# Design review: a nanobody against a bacterial DUF1214 protein

The binder covers a patch of strands rich in aromatic side chains, bordered by loops and helical segments that carry several arginines. This surface belongs to a bacterial DUF1214 domain-containing protein, and the binder is a 126-residue nanobody.

Target sequence: MRATPGSSRPSPRHRAMFRRRAGGGSLYWFTAHDREGEYLDGARDYTLTVPLPAPAALFWSVTVYDALTRSQILTDQNLAALRSLFELTAAPDATEITLRFGPEQPADGPDRWIKTIPGRGWFAYLRLYGPTEPAFDGTWRPGDVTAG

Starting nanobody: EVQLLESGGGEVQPGGSLRLSCAASGFTFSDYDMSWYRQAPGKQREWVSTILFFGPPEYAESVKGRFTISRDNAKNTLYLQMSSLRAEDTAVYYCAAREVVPGMMYNHDEDEYQYWGQGTLVTVKP

Here is the predicted structure of the unmutated complex.
Amino acid sequence: MRATPGSSRPSPRHRAMFRRRAGGGSLYWFTAHDREGEYLDGARDYTLTVPLPAPAALFWSVTVYDALTRSQILTDQNLAALRSLFELTAAPDATEITLRFGPEQPADGPDRWIKTIPGRGWFAYLRLYGPTEPAFDGTWRPGDVTAG
Amino acid sequence: EVQLLESGGGEVQPGGSLRLSCAASGFTFSDYDMSWYRQAPGKQREWVSTILFFGPPEYAESVKGRFTISRDNAKNTLYLQMSSLRAEDTAVYYCAAREVVPGMMYNHDEDEYQYWGQGTLVTVKP
């Protein structure tokens, strides 16, 4: 059985963290592996499902980086990030939104998609700007990155 | 044994500049997020700046535009370039390192940081 990450549980200080939102700015989430534990491969298709509403008072984003250079991915799409205010609009009552990653445009179009590079590993960084209480109390988290 | 050793503190006039360094050993420096914290006399320790393991920085509002965090992974060293210093910047400055675990959420909580230096004193004269 895969162990739950040991530092994910809030301490008594977690409830006081509301004050830090105004001064702290952001909350971050990072992954370089899919749900099966494999490194993210630029030649494969993946999805990431994010529960909505995301607990960000300002906005949130997902940015893709090249695993070797650690720079934002650079492709002919010229797009390394998907942002809640722009590429990730959703219906007001939506409970989730699905982001897509892969070397080829999805069959239904380019929406919510970041092109990746065959032969290159990548990682994703999710950032909540102005994080709100669900970001801190364990009730919200991004889904796993899933191949296919 | 993990060590973080800050240096570069001292006395400075208002409007002056200082560069702090933090020499790190005992862990894979390039895989850790690094931060500066500070504690003024009689106050709680507060977050100053973070530089993520892959390079992007973030700053507390009180220091934006005046402080620049950087890292040199080849030298295992974290830096804080401080300019336009004010009396309220007087504090002991601490270097801190946190392990980045995939799938975890991070902010600026001190509990996220496993390793801390002993600090270097910065005094901005009145």

Every structure and binding outcome here is computed, not measured. Numbering runs sequentially along each chain, without an antibody scheme, and residues belong to the binder unless marked as the target's. Each design is made from the parent, the best design so far.

## Design 1

The changes are E to T at position 58 in CDR2 and Y to I at position 106 in CDR3. E58 hydrogen-bonds to target S26 and Y28 and forms a salt bridge with target R127. Y106 pairs backbones with target Y28.

Against the parent, this variant loses heavily on predicted affinity. It cannot be placed reliably on the target, so its contacts are unknown. Disturbing polar anchors in both loops at once may be responsible.

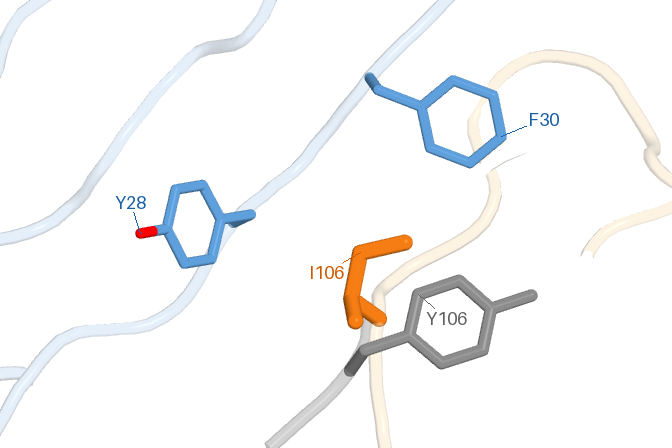
Y to I at position 106 near target Y28 and F30, with the old side chain gray, the new one orange and target residues blue. Throughout, dashed lines are the polar contacts of just the one model drawn; the description keeps to bonds found in a majority of the models.

## Design 2

CDR3 takes P to D at position 102 and D to S at position 111. P102 rests against target F30, and D111 forms a salt bridge with target R13.

The predicted effect is that binding gets stronger, and this design becomes the parent. In a shifted pose, D102 hydrogen-bonds to target T31 and H33 and to the backbone of target A32 and H33, while S111 makes no lasting contact. The new polar network plausibly outweighs the lost salt bridge, though neither change is tested alone.

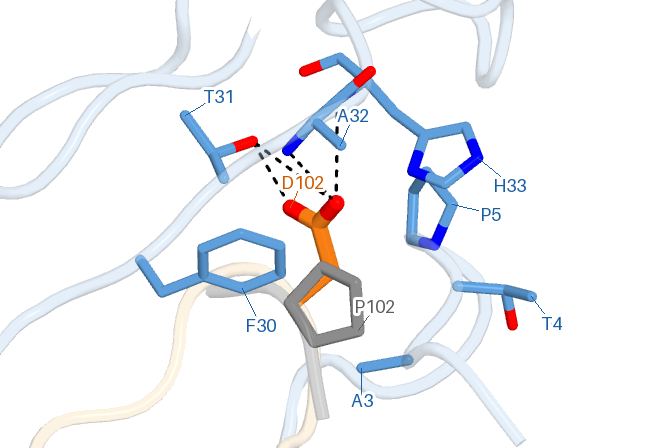
P to D at position 102, with target F30, T31, A32 and H33.

## Design 3

This design combines V to I at position 101 with S to E at position 111. V101 only grazes target F30, and S111 has no steady partner.

Upon these changes, the modelled complex forms about as readily, and the parent stays. I101 brushes target A3, T4 and F30, and E111 remains unpaired. Both positions appear peripheral.

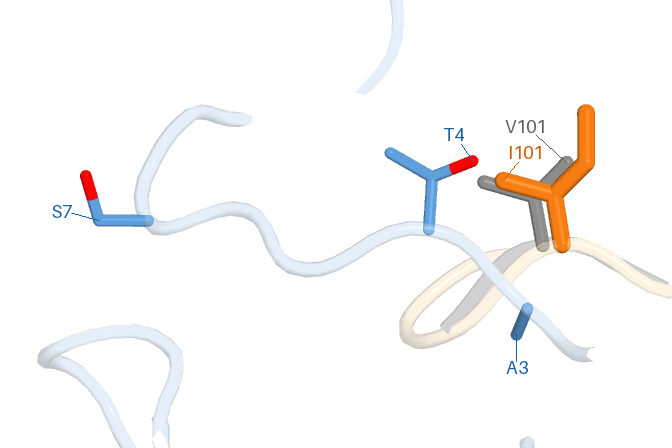
V to I at position 101, with target A3, T4 and S7.

## Design 4

The changes are F to T at position 54 and D to N at position 102. F54, in CDR2, nestles among target Y65, R70, F123 and Y125, while D102 bonds to target T31, A32 and H33.

The thing to know about this pair is that it weakens the predicted interaction. T54 reaches only target F123. N102 keeps its bonds to the target backbone but loses those to the side chains. Reduced aromatic packing and the missing carboxylate could each contribute.

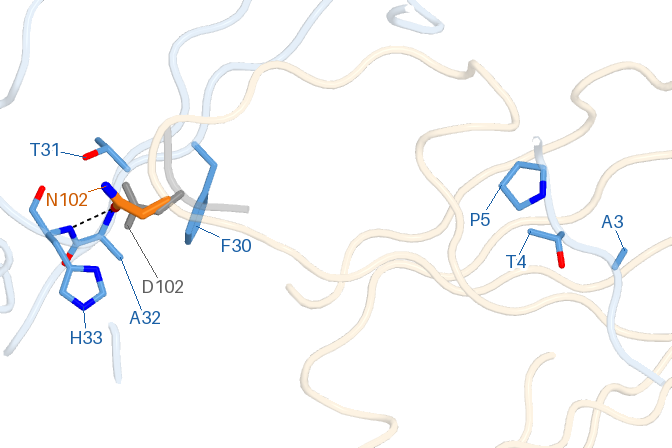
D to N at position 102, with target T31, A32 and H33.

## Design 5

Here L to I at position 52 accompanies E to K at position 99. L52, in CDR2, lies against target Y125, and E99, in CDR3, has no steady target contact.

The modelled interaction loses much of its strength against the parent. I52 contacts target Y28 and Y125, K99 finds no partner, and the shifted pose breaks the bond from F53's backbone to target R70. These contacts hardly explain so large a loss. Branching near the backbone, or positive charge near an arginine-rich target, may matter.

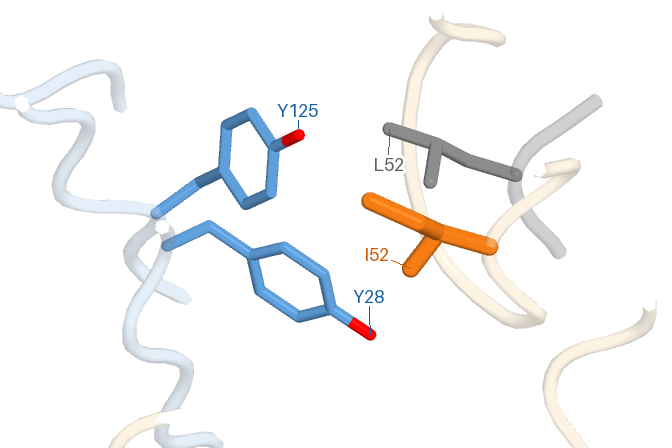
L to I at position 52, with target Y28 and Y125.

## Design 6

The changes are F to Y at position 53 in CDR2 and D to R at position 109 in CDR3. F53 sits against target F30, R70 and F123, and D109 forms a salt bridge with target R19.

Against the parent, this variant loses by a wide margin on computed affinity. Y53 keeps target F30 and R70 but loses target F123, and R109 merely skims target F136. The added hydroxyl may fit poorly, and the reversed charge may be repelled by the target's arginines.

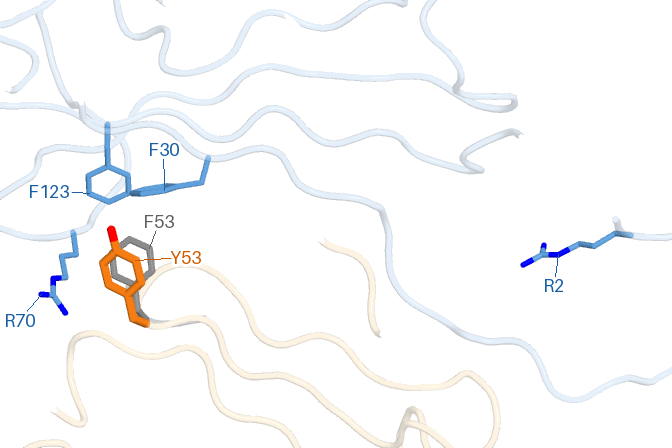
F to Y at position 53, with target F30, R70 and F123.

## Design 7

This design pairs F to E at position 54 with D to N at position 102. F54 occupies the aromatic cluster around target F123, and D102 holds target T31 through H33.

The expected effect is that binding gets much weaker. The binder shifts, leaving E54 faintly touching target F30 and H33, and N102 grazing target R141. F53 loses target R70 and F123. Design 4 shares N102, so glutamate appears worse than threonine at position 54, probably because burying a charge among rings is costly.

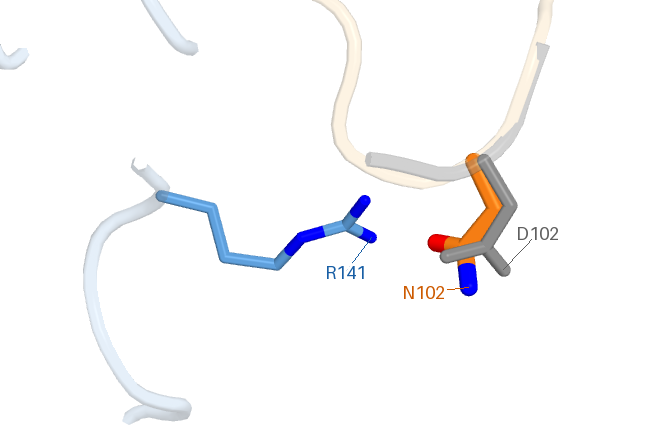
D to N at position 102 near target R141, with the old binder laid onto the new pose.

## Design 8

CDR3 takes G to I at position 103 and H to W at position 108. The G103 backbone hydrogen-bonds to target W29 and F30, while H108 has no steady partner.

Upon these changes, the complex is predicted to form less readily. I103 loses both bonds and only brushes target P10, W29 and F30, and W108 grazes target G24. Glycine may allow a close backbone approach that a branched side chain obstructs, although the tryptophan could also contribute.

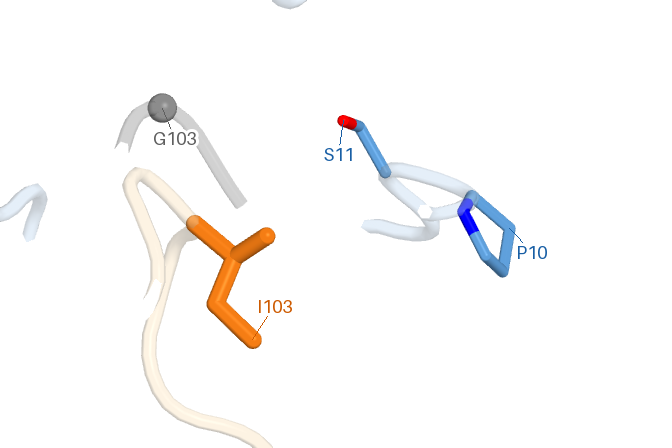
G to I at position 103 near target P10 and S11, with the old binder laid onto the new pose.

## Design 9

The changes are F to L at position 53 and M to I at position 104. F53 contacts target F30, R70 and F123, and M104, in CDR3, leans on target P12.

The main point is that this pair greatly weakens the modelled interaction. L53 scarcely reaches target R70, and I104 skims target Y28, W29 and F30. In CDR1, S30 and D31 also lose their bonds to target R70. Removing the ring may loosen that whole corner, but its share is not isolated.

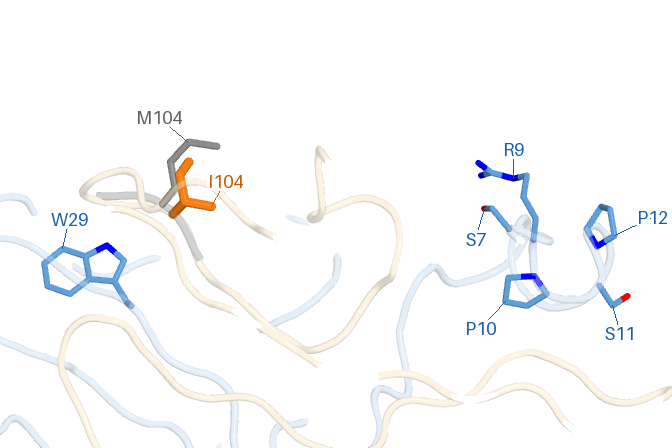
M to I at position 104, with target P10, P12 and W29.

## Design 10

CDR1 takes T to L at position 28 and D to I at position 31. T28 makes no steady contact, whereas D31 forms salt bridges with target R2 and R70.

The predicted interaction loses strength against the parent. L28 stays unengaged and I31 only grazes target R70. The lost charge pairing is the likeliest cause, since neither hydrophobic side chain finds packing to replace it.

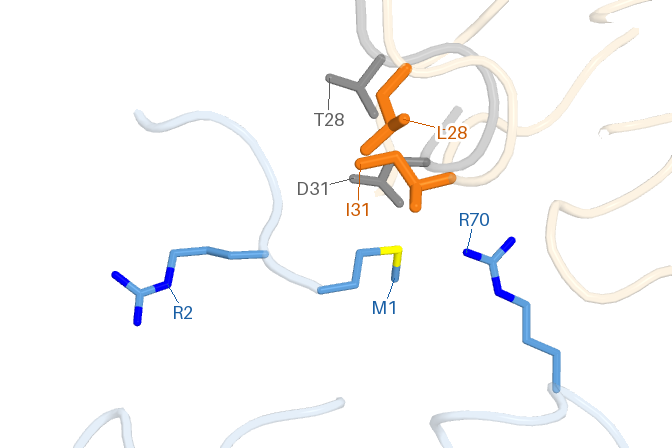
D to I at position 31 and T to L at position 28, with target M1, R2 and R70.

## Design 11

Here Y to F at position 106 accompanies S to D at position 111. Y106 pairs backbones with target Y28, and S111 is unengaged.

Against the parent, this variant roughly ties on predicted affinity and is not carried forward. F106 keeps the backbone bond and, in a shifted pose, lies against target Y28, W29 and Y125. D111 lightly touches target R13 and R20. The tyrosine hydroxyl seems dispensable, and the added packing brings no evident gain.

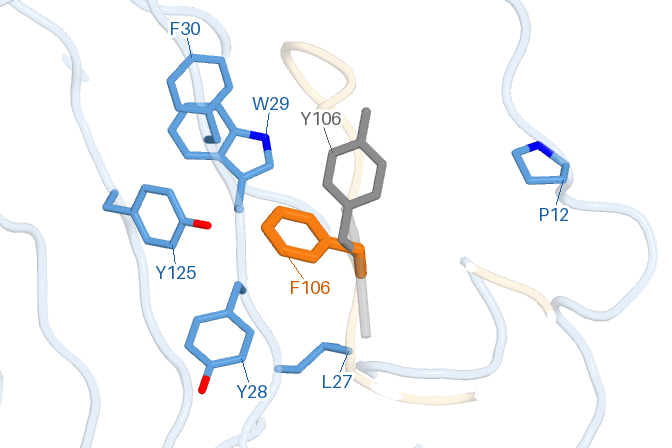
Y to F at position 106, with target Y28, W29 and Y125.

## Design 12

The changes are D to F at position 31 and F to L at position 53. D31 pairs with target R2 and R70, and F53 presses against target F30, R70 and F123.

The computed effect is that binding gets far weaker. F31 finds no steady partner and L53 hardly reaches target R70. The pair removes both charge pairing and ring packing from that arginine, which probably explains the loss.

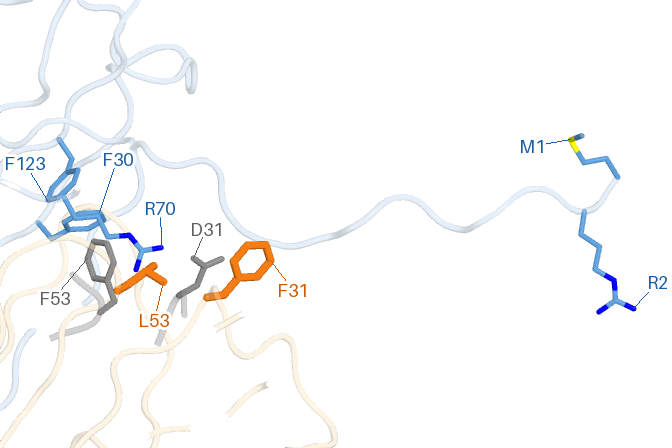
F to L at position 53 and D to F at position 31, with target R2, F30, R70 and F123.

## Design 13

This design combines E to D at position 58 with H to G at position 108. E58 hydrogen-bonds to target Y28 and pairs with target R127, while H108 has no steady contact.

Upon these changes, the modelled complex forms more readily, and this design becomes the parent. D58 bonds to both the side chain and backbone of target S26, and G108 grazes target G24. The pose shifts, with M104 replacing M105 against target L27 and W29, and framework W47 reaching target G25. The shorter acid and a more flexible CDR3 may together permit this seating.

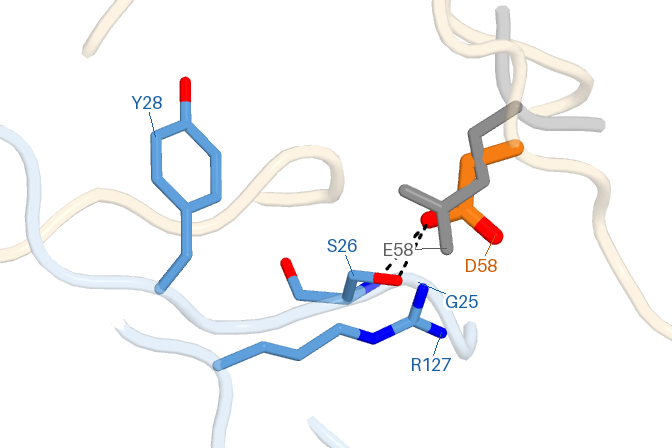
E to D at position 58, with target G25, S26, Y28 and R127.

## Design 14

The changes are F to H at position 54 and G to I at position 103. F54 contacts target Y65, R70, F123 and Y125, and G103 pairs backbones with target F30.

The thing to know is that this pair sharply weakens the predicted interaction. H54 keeps the same neighbours, but I103 loses the backbone bond and only skims target Y28, W29 and F30. Crowding at position 103 would agree with design 8, and the more polar histidine may add to the cost.

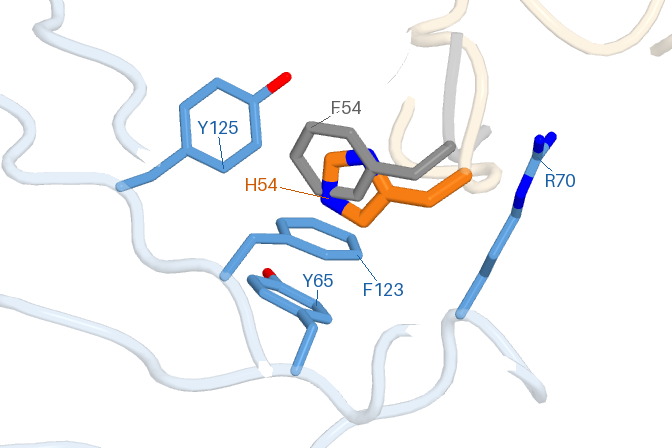
F to H at position 54, with target Y65, R70, F123 and Y125.

## Design 15

CDR2 takes F to L at position 53 and D to T at position 58. F53 lies against target P5, F30, R70 and F123, and D58 bonds to target S26.

The computed interaction loses a great deal of strength against the parent. L53 just brushes target R70 and Y125, and T58 does likewise with target S26 and R127. Y106 also loses its hold on target R20, R21 and G24, suggesting that a poorly seated CDR2 displaces CDR3.

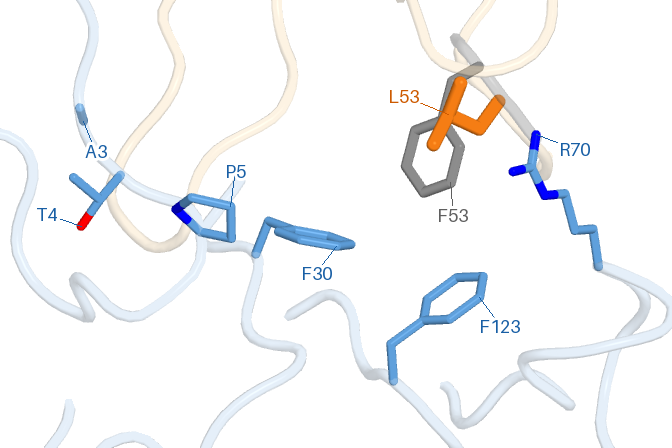
F to L at position 53, with target P5, F30, R70 and F123.

## Design 16

Here D to G at position 58 accompanies G to F at position 103. D58 hydrogen-bonds to target S26, and G103 to the backbone of target F30.

Against the parent, this variant loses heavily on modelled affinity. G58 has no steady contact. F103 settles against target F18, W29 and P142, but its backbone bond disappears, as does the bond from D102 to target T31. The new packing apparently cannot repay the lost hydrogen bonds.

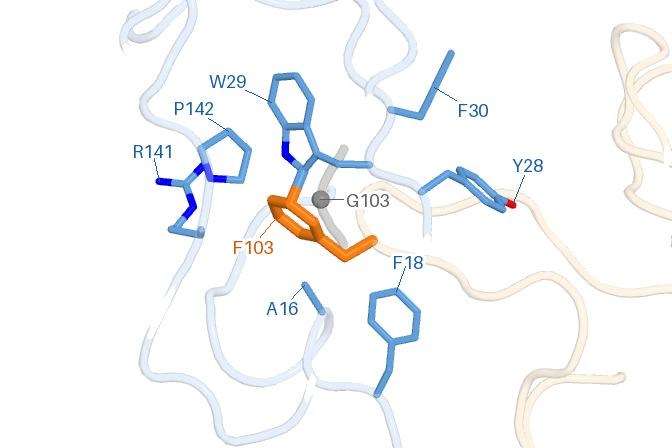
G to F at position 103, with target F18, W29, F30 and P142.

## Design 17

The changes are P to D at position 56 in CDR2 and S to D at position 111. Neither old residue has a steady target contact.

The predicted effect is that binding gets neither clearly stronger nor weaker, so the parent stays. D56 forms a salt bridge with target R127 and D111 with target R19, while E112 loses its bridge to target R20. Such peripheral charge pairs may gain little over contact with water.

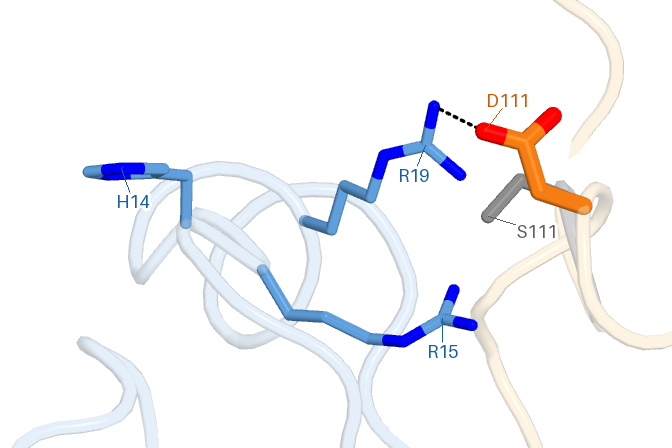
S to D at position 111, with target H14, R15 and R19.

## Design 18

CDR3 takes Y to D at position 106 and E to Q at position 112. Y106 bonds to the backbone of target R20, R21 and G24 and also rests on target G25, L27 and F136. E112 pairs with target R15 and R20.

Upon these changes, the complex is predicted to form about as readily, and the parent stays. D106 forms a salt bridge with target R20 and keeps contact with target L27, while Q112 disengages. The new bridge may compensate, but the contacts do not fully explain the tie.

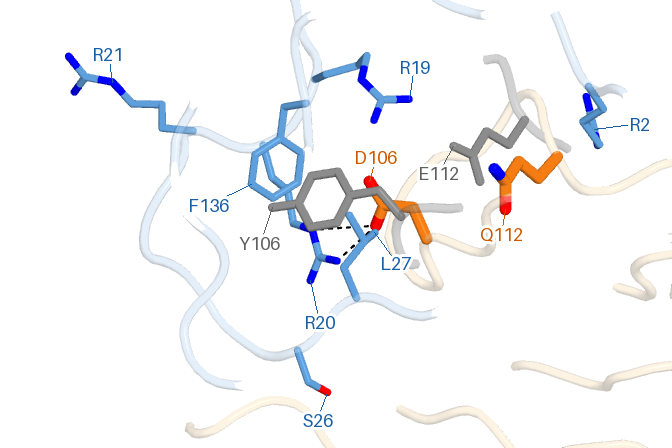
Y to D at position 106 and E to Q at position 112, with target R20, R21, L27 and F136.

## The resulting nanobody

Design 13 is the best overall, with a confidently modelled interface and far stronger predicted binding than the start. It carries E to D at position 58, P to D at position 102, H to G at position 108 and D to S at position 111.

Final sequence: EVQLLESGGGEVQPGGSLRLSCAASGFTFSDYDMSWYRQAPGKQREWVSTILFFGPPDYAESVKGRFTISRDNAKNTLYLQMSSLRAEDTAVYYCAAREVVDGMMYNGDESEYQYWGQGTLVTVKP

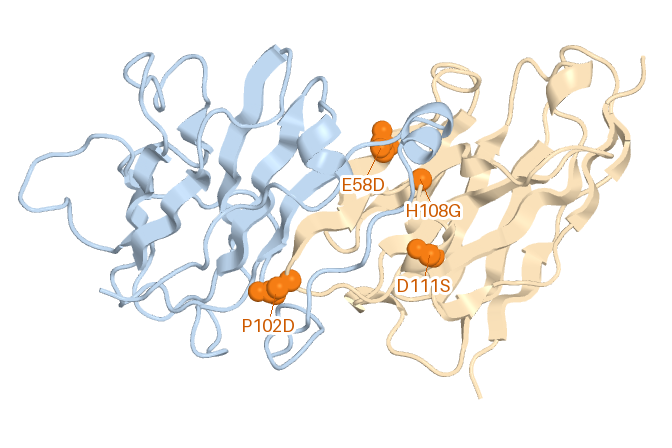
The whole final complex, with the target pale blue, the binder pale orange and side chains that differ from the start as orange spheres.

## What this target wants

Because the changes come in pairs, preferences at single positions are inferences. The predictions favor phenylalanines at positions 53 and 54, set against target F30, Y65, R70, F123 and Y125, with leucine beside them at 52. They favor aspartates at position 31 for target R70, at 58 for target S26, and at 102 for target T31 through H33.

In the favored pose, CDR3 pairs backbones with target S26, Y28 and F30, and M104 covers target L27, W29 and W140. Glycine at position 103, and perhaps at 108, appears to suit that arrangement. Positions 56, 101, 111 and 112 tolerate the changes tried, and 106 accepts phenylalanine or aspartate in the designs that carry them.

The predictions argue against replacing either CDR2 phenylalanine, adding bulk at 103, removing the acid at 31, 58 or 102, or turning CDR3 acids into bases. Extra salt bridges at the rim bring no clear predicted gain.